Edits to a minibinder against Lotharella RPABC3

The target is RPABC3 from Lotharella, a subunit shared by DNA-directed RNA polymerases I, II and III. The site is a stretch of strands and adjoining loops, met by an 82-residue helical minibinder. All structures and outcomes here are computed predictions, untested by experiment.

Target sequence: MDNNLIYRDLFKVIGKDFDGKKYEKTSRILMQSFFNDVELWLDIHSYYFPITFSDMIIFGINIISDSNLTNVYNFVDKEFNNFKYLMSGVIFSIQTVKITNIKKKIIHASFGGLLMKLILPYNSTKLFGIGMHILISISKI

Starting binder: MNKKEVFDEEFERGQKRMQILMDVLDNLAEVIHEAKKRGKKATKKELLKAGREKIIEKVEEKMGDDEEAEEIVIDALKEVLS

Here is the predicted structure of the unmutated complex.
Amino acid sequence: MDNNLIYRDLFKVIGKDFDGKKYEKTSRILMQSFFNDVELWLDIHSYYFPITFSDMIIFGINIISDSNLTNVYNFVDKEFNNFKYLMSGVIFSIQTVKITNIKKKIIHASFGGLLMKLILPYNSTKLFGIGMHILISISKI
Amino acid sequence: MNKKEVFDEEFERGQKRMQILMDVLDNLAEVIHEAKKRGKKATKKELLKAGREKIIEKVEEKMGDDEEAEEIVIDALKEVLS
């Protein structure tokens, strides 16, 4: 239905603020994909979108063409008690690394200074490019 | 060793499982909506039963006879509903 959707996955929160908090209203969240060998580090405005250990998260990435989009925090109270949190930003780095003899891609994006690090299987990154403008969505389940 | 990597196939299967879960959750949202029309609240047990049936149907349709995929998506649904 959304032709600009390039990635969607189910994550479980497995860590929060391992390096301590730099800012009171933000948190760095570590999440592991339920279905894929994908690791996600994401800075969020946790004051507006509380996330805790063991939360299940539907995460999505859409390509956007309008670089004037601002970060949007939407809270939607639906049948599954879903709350939606949106950030727009830009991919600024894509790296290939070898972790435990498995080739991986590391994608970094910035959302007005909040960072994303997404670690995917190597051959999964064809849809991502440096300079690409993206909208990410997080739904707490 | 210039063959296509098995890695793409595993990631694609994971993405199929995720799409199946999204389809099942959409179906469950309809179950909840219809219950509300009758002045009722769908129970966790009813949602899990309906979800399991739909998962089996969708896995067969999109992935063939893949019992592992069924179990994985059912486990994901249980986590989501817990």

On the target, strand residues L10, M56 and I58 form a nonpolar surface with F34, F35, F80 and I141, while Y7, R8 and N36 offer polar groups. The binder faces them with helices 1 and 3. Each step edits the working design, the best so far, and is compared with it.

The first step is Q15E. Binder Q15, in helix 1, lies against target Y7 and hydrogen bonds to N36 and the R8 backbone. For this variant, the predicted strength of binding shrinks sharply. E15 holds no steady contact, and binder M22 loses target R8. Glutamate keeps glutamine's shape but cannot donate a hydrogen bond, and its charge may sit poorly near target D9.

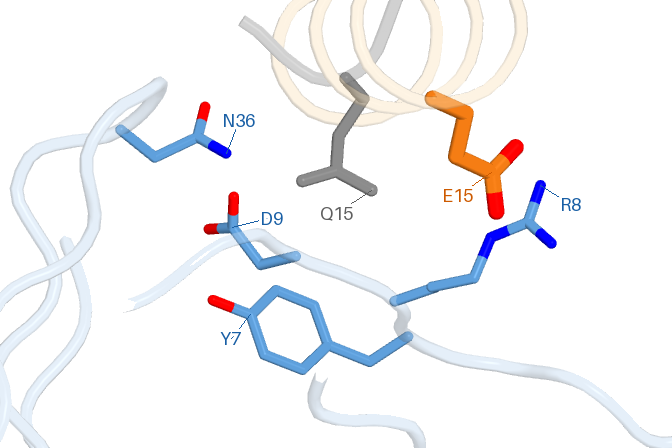
Q15E near target Y7, R8, D9 and N36, with the old side chain gray, the new one orange and target residues blue. These views use one predicted model apiece and draw its polar contacts as dashes; the description keeps to bonds found in a majority of the models.

Q15Y/M22E changes the same glutamine along with M22, which touches target R8 and I58. The modelled effect on binding is strongly negative. The binder has no reliable placement. A ring may not fit the glutamine's site, and a carboxylate is a poor partner for I58, but the two effects cannot be separated.

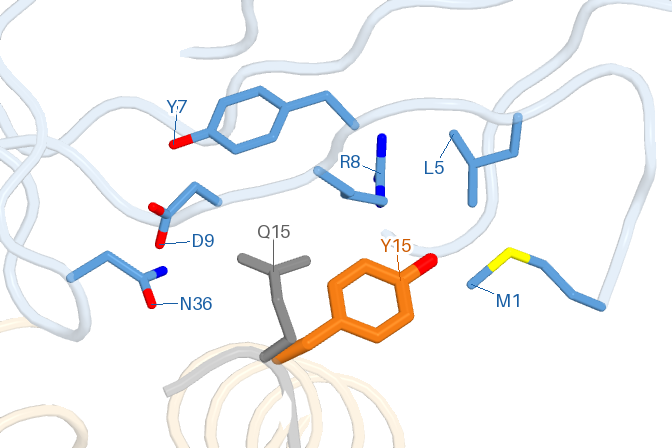
Q15Y with target M1, L5, Y7, R8, D9 and N36.

Q15S puts a small polar residue in place of the glutamine spanning target Y7, R8 and N36. The substitution greatly reduces predicted affinity, and the complex is left uncertain. Serine is probably too short to reach the same partners. Together, the variants at 15 suggest a need for both glutamine's length and its neutral amide.

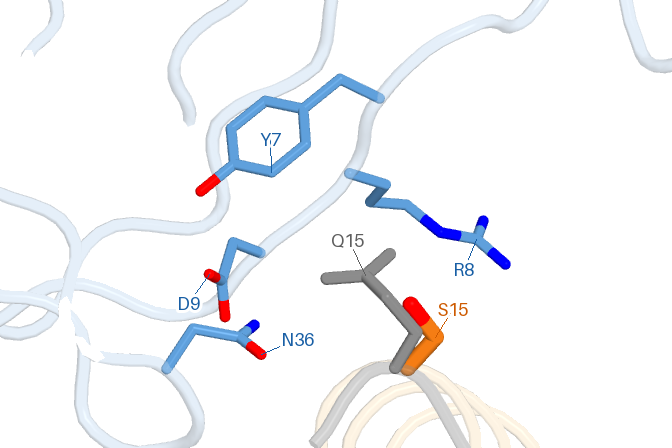
Q15S with target Y7, R8, D9 and N36.

L21H replaces a helix 1 leucine resting on target L10 and F35. The expected strength of binding falls steeply. No dependable pose emerges, plausibly because histidine's polar nitrogens find no partners on this oily patch.

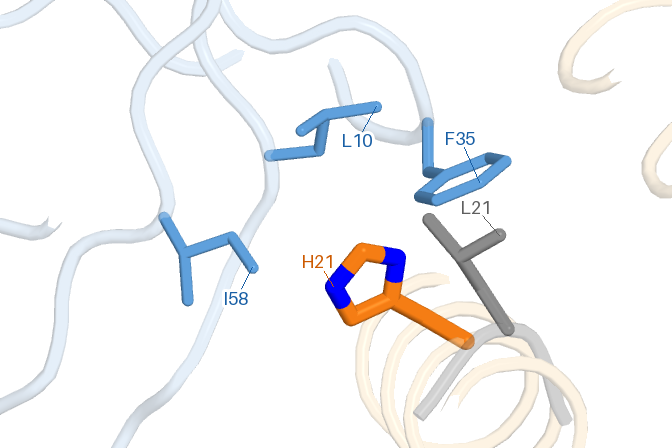
L21H, laid onto the earlier pose, with target L10, F35 and I58.

F11N changes the helix 1 ring that sits among target Y7, N36, P121 and S124. The computed effect on binding is heavily negative, and the binder's position becomes unclear. Asparagine likely cannot replace the broad surface that phenylalanine presents to the tyrosine and proline.

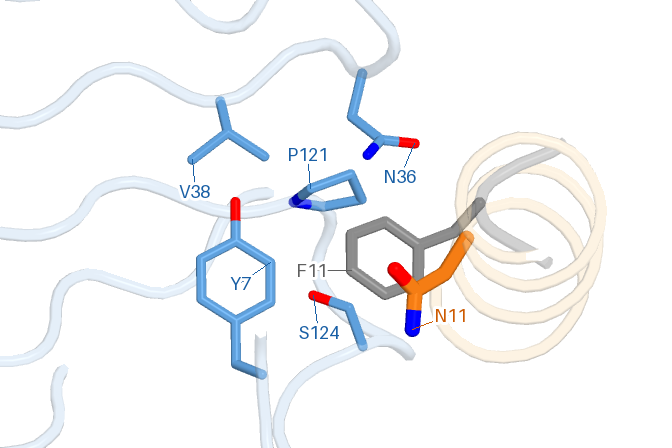
F11N, laid onto the earlier pose, with target Y7, N36, V38, P121 and S124.

A76S adds a hydroxyl to a helix 3 alanine tucked against target F34 and F35. The substitution cuts predicted affinity severely. No convincing arrangement of the pair is found. Burying a hydroxyl against these rings is probably costly, and serine also favors a helix less than alanine does.

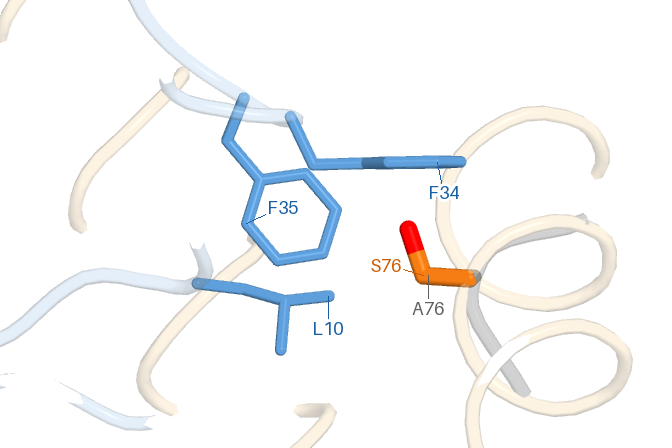
A76S, laid onto the earlier pose, with target L10, F34 and F35.

E5R/L21K alters a loop residue with no lasting target contact and the leucine on target L10 and F35. The modelled strength of binding drops a long way, and the docking is unresolved. A charge on that nonpolar patch is the likelier cause, in keeping with L21H, though E5R may contribute.

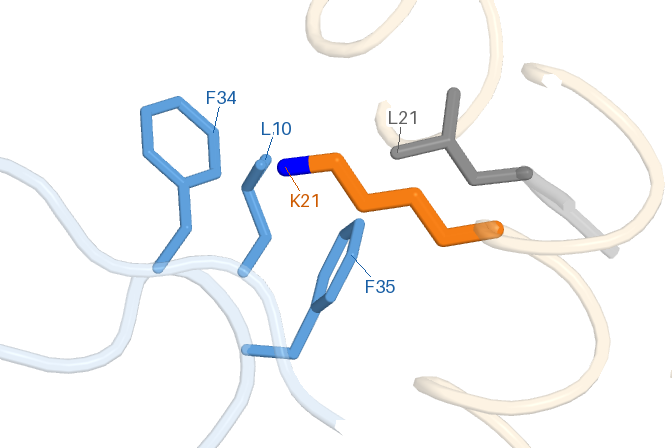
L21K, laid onto the earlier pose, with target L10, F34 and F35.

L25I/A76K changes the helix 1 leucine touching target F80 and the alanine beside F34 and F35. The predicted effect on binding is markedly negative. Again the binder has no trustworthy pose. Lysine brings length and charge to a close nonpolar contact, while isoleucine's branching could disturb the fit at F80. Neither edit is tested alone.

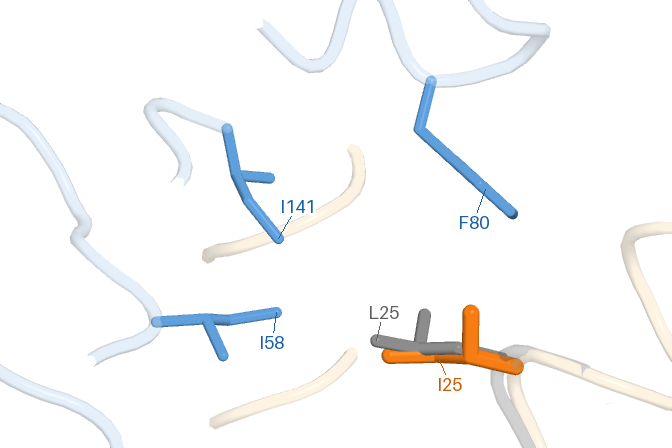
L25I, laid onto the earlier pose, with target I58, F80 and I141.

G14D/M18L edits the middle of helix 1, where G14 only grazes target F35 and N36, and M18 stretches across R8, D9, L10, F35 and I58. The substitutions reduce expected affinity. D14 gains a hydrogen bond to target N36 and a salt bridge to K126, while L18 keeps R8, F35 and I58 but loses D9 and L10. The pose shifts: binder V6 meets target T125, binder F7 meets I6 and L127, and binder F11 leaves Y7, N36 and S124. The new contacts apparently do not repay the lost packing, though either edit could drive the shift.

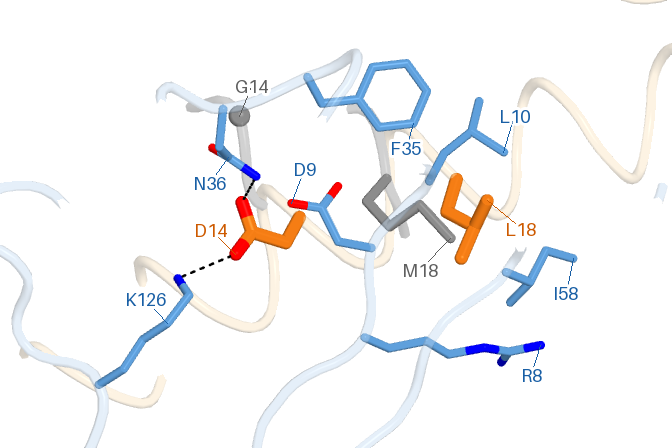
M18L and G14D with target R8, D9, L10, F35, N36, I58 and K126.

L28T replaces another helix 1 leucine lying on target F80. For this variant, the computed strength of binding shrinks greatly. T28 makes no persistent contact, binder I32 loses target F80, and binder E79 loses target F34. Threonine seems too short and polar to cover the ring, and its neighbors may loosen as a result. With none of the edits so far kept, the working design is still the starting sequence.

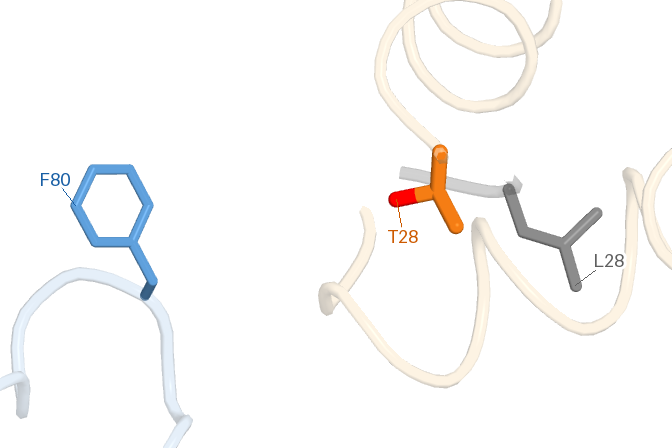
L28T with target F80.

V80I lengthens a helix 3 valine that contacts target L10 and I141. The predicted effect on binding is positive. Binder I80 has the same partners, so its extra carbon probably fills the space between them more fully without adding polarity. V80I enters the working design.

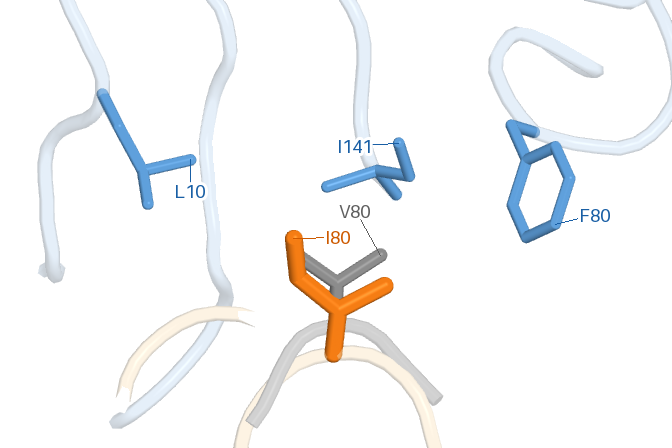
V80I with target L10, F80 and I141.

F7M/A76V changes a loop residue with no regular target contact and the alanine against target F34 and F35. The pair enhances predicted affinity. Binder M7 stays off the target, V76 keeps the contacts with F34 and F35, and binder I80 now reaches target M56. A modestly larger nonpolar group at 76 may fit the rings better, consistent with the losses in the serine and lysine variants, but a share for F7M cannot be excluded. Both edits are carried forward.

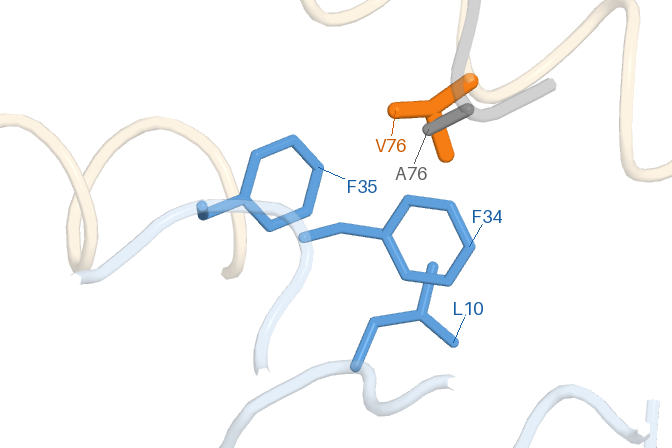
A76V with target L10, F34 and F35.

K3R swaps one positive residue for another in the N-terminal loop, where the lysine has no fixed partner on the target. The expected strength of binding persists at about the same level. R3 just brushes target N101, while binder I32 and K36 lose their contacts with target E79, including the K36 salt bridge. The position is probably too peripheral to matter much, and the edit is not kept.

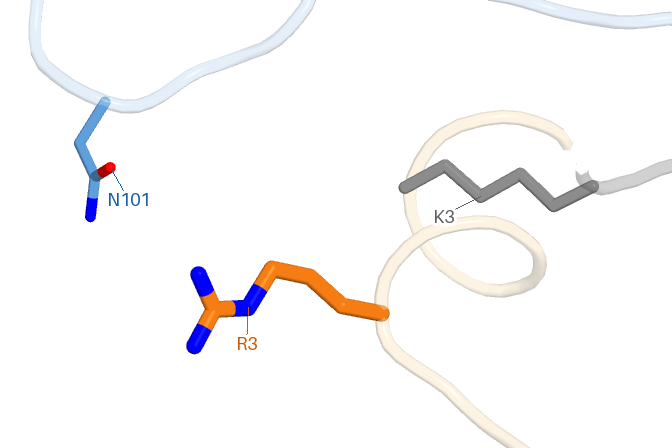
K3R near target N101, with the old binder laid onto the new pose.

V6L enlarges another loop residue that stays clear of the target. The modelled effect on binding is essentially neutral. L6 also finds no partner. The binder K4 backbone gains a hydrogen bond to target N123, while binder L28 loses target F80 and binder K36 loses its salt bridge to target E79. These contacts do not readily explain the even result, and the working design stays as it is.

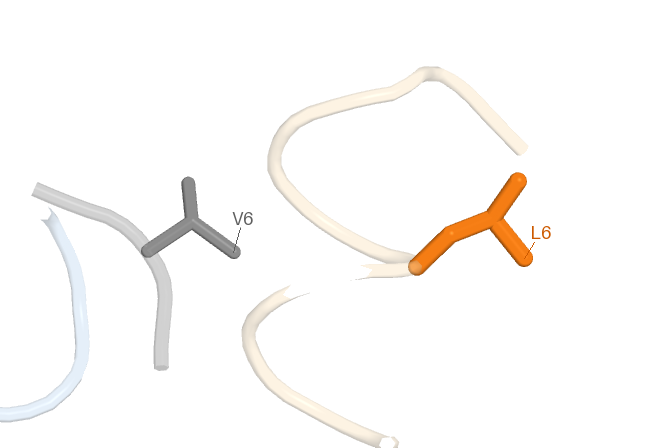
V6L, with the old binder laid onto the new pose and no target residue close enough to draw.

K3R/V6L combines the edits at these two loop positions, neither anchored to the target. The pair is roughly neutral with respect to predicted affinity. Neither new side chain settles on the target, which likely explains the lack of change, and the pair is set aside.

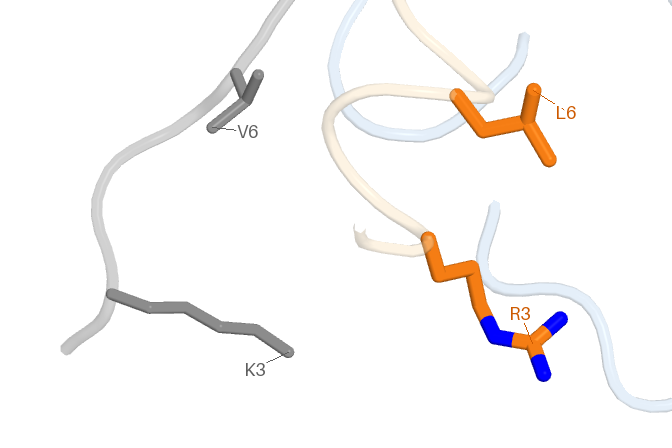
K3R and V6L, with the old binder laid onto the new pose and no target residue close enough to draw.

V6L/I72Y joins the loop edit to a change at the helix 3 isoleucine touching target F35. The computed strength of binding declines. L6 remains free, while Y72 lies against target F34 and F35 and hydrogen bonds to the F34 backbone. Since V6L alone changes little, I72Y is the probable cause. Its added contacts do not account for the loss, though burying a bulky, partly polar ring may carry a cost. The edits are dropped.

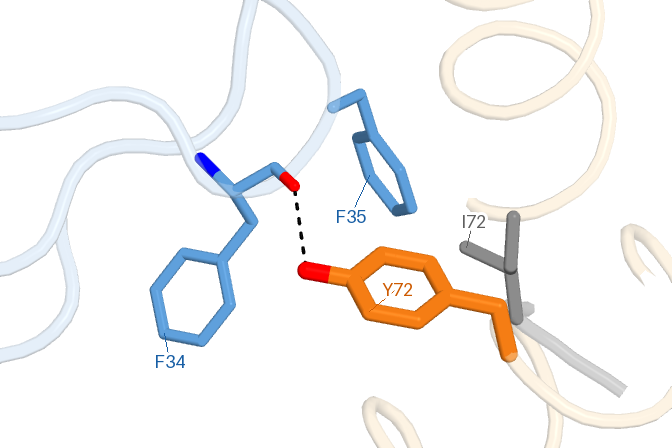
I72Y with target F34 and F35.

The best design overall is F7M/A76V/V80I, with a confidently modelled interface and far stronger predicted binding than the start.

Final binder: MNKKEVMDEEFERGQKRMQILMDVLDNLAEVIHEAKKRGKKATKKELLKAGREKIIEKVEEKMGDDEEAEEIVIDVLKEILS

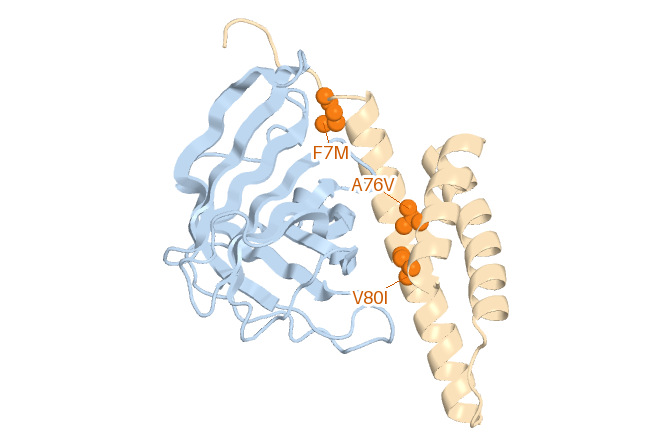
The whole final complex, with the target pale blue, the binder pale orange and side chains that differ from the start as orange spheres.

For this target, the predictions favor close nonpolar packing, with a few well-placed polar groups. On helix 1, they favor a ring at 11 against target Y7 and P121, glutamine at 15 to hydrogen bond with the R8 backbone, and leucines at 21 and 28 on target F35 and F80. G14, M18, M22 and L25 are sensible to retain, though they are changed only in paired edits. On helix 3, the preference is for compact aliphatic residues: isoleucine at 72 on target F35, probably valine at 76 against F34 and F35, and isoleucine at 80 by M56 and I141.

Salt bridges from binder D26, K36 and E79 to target K78, E79 and K12, respectively, complete the modelled interface, but no edit tests them directly. Loop positions 3 and 6 tolerate conservative changes without gain. The predictions argue against polar or charged residues at 11, 21, 28 and 76, tyrosine at 72, and giving up established packing for an extra hydrogen bond or salt bridge.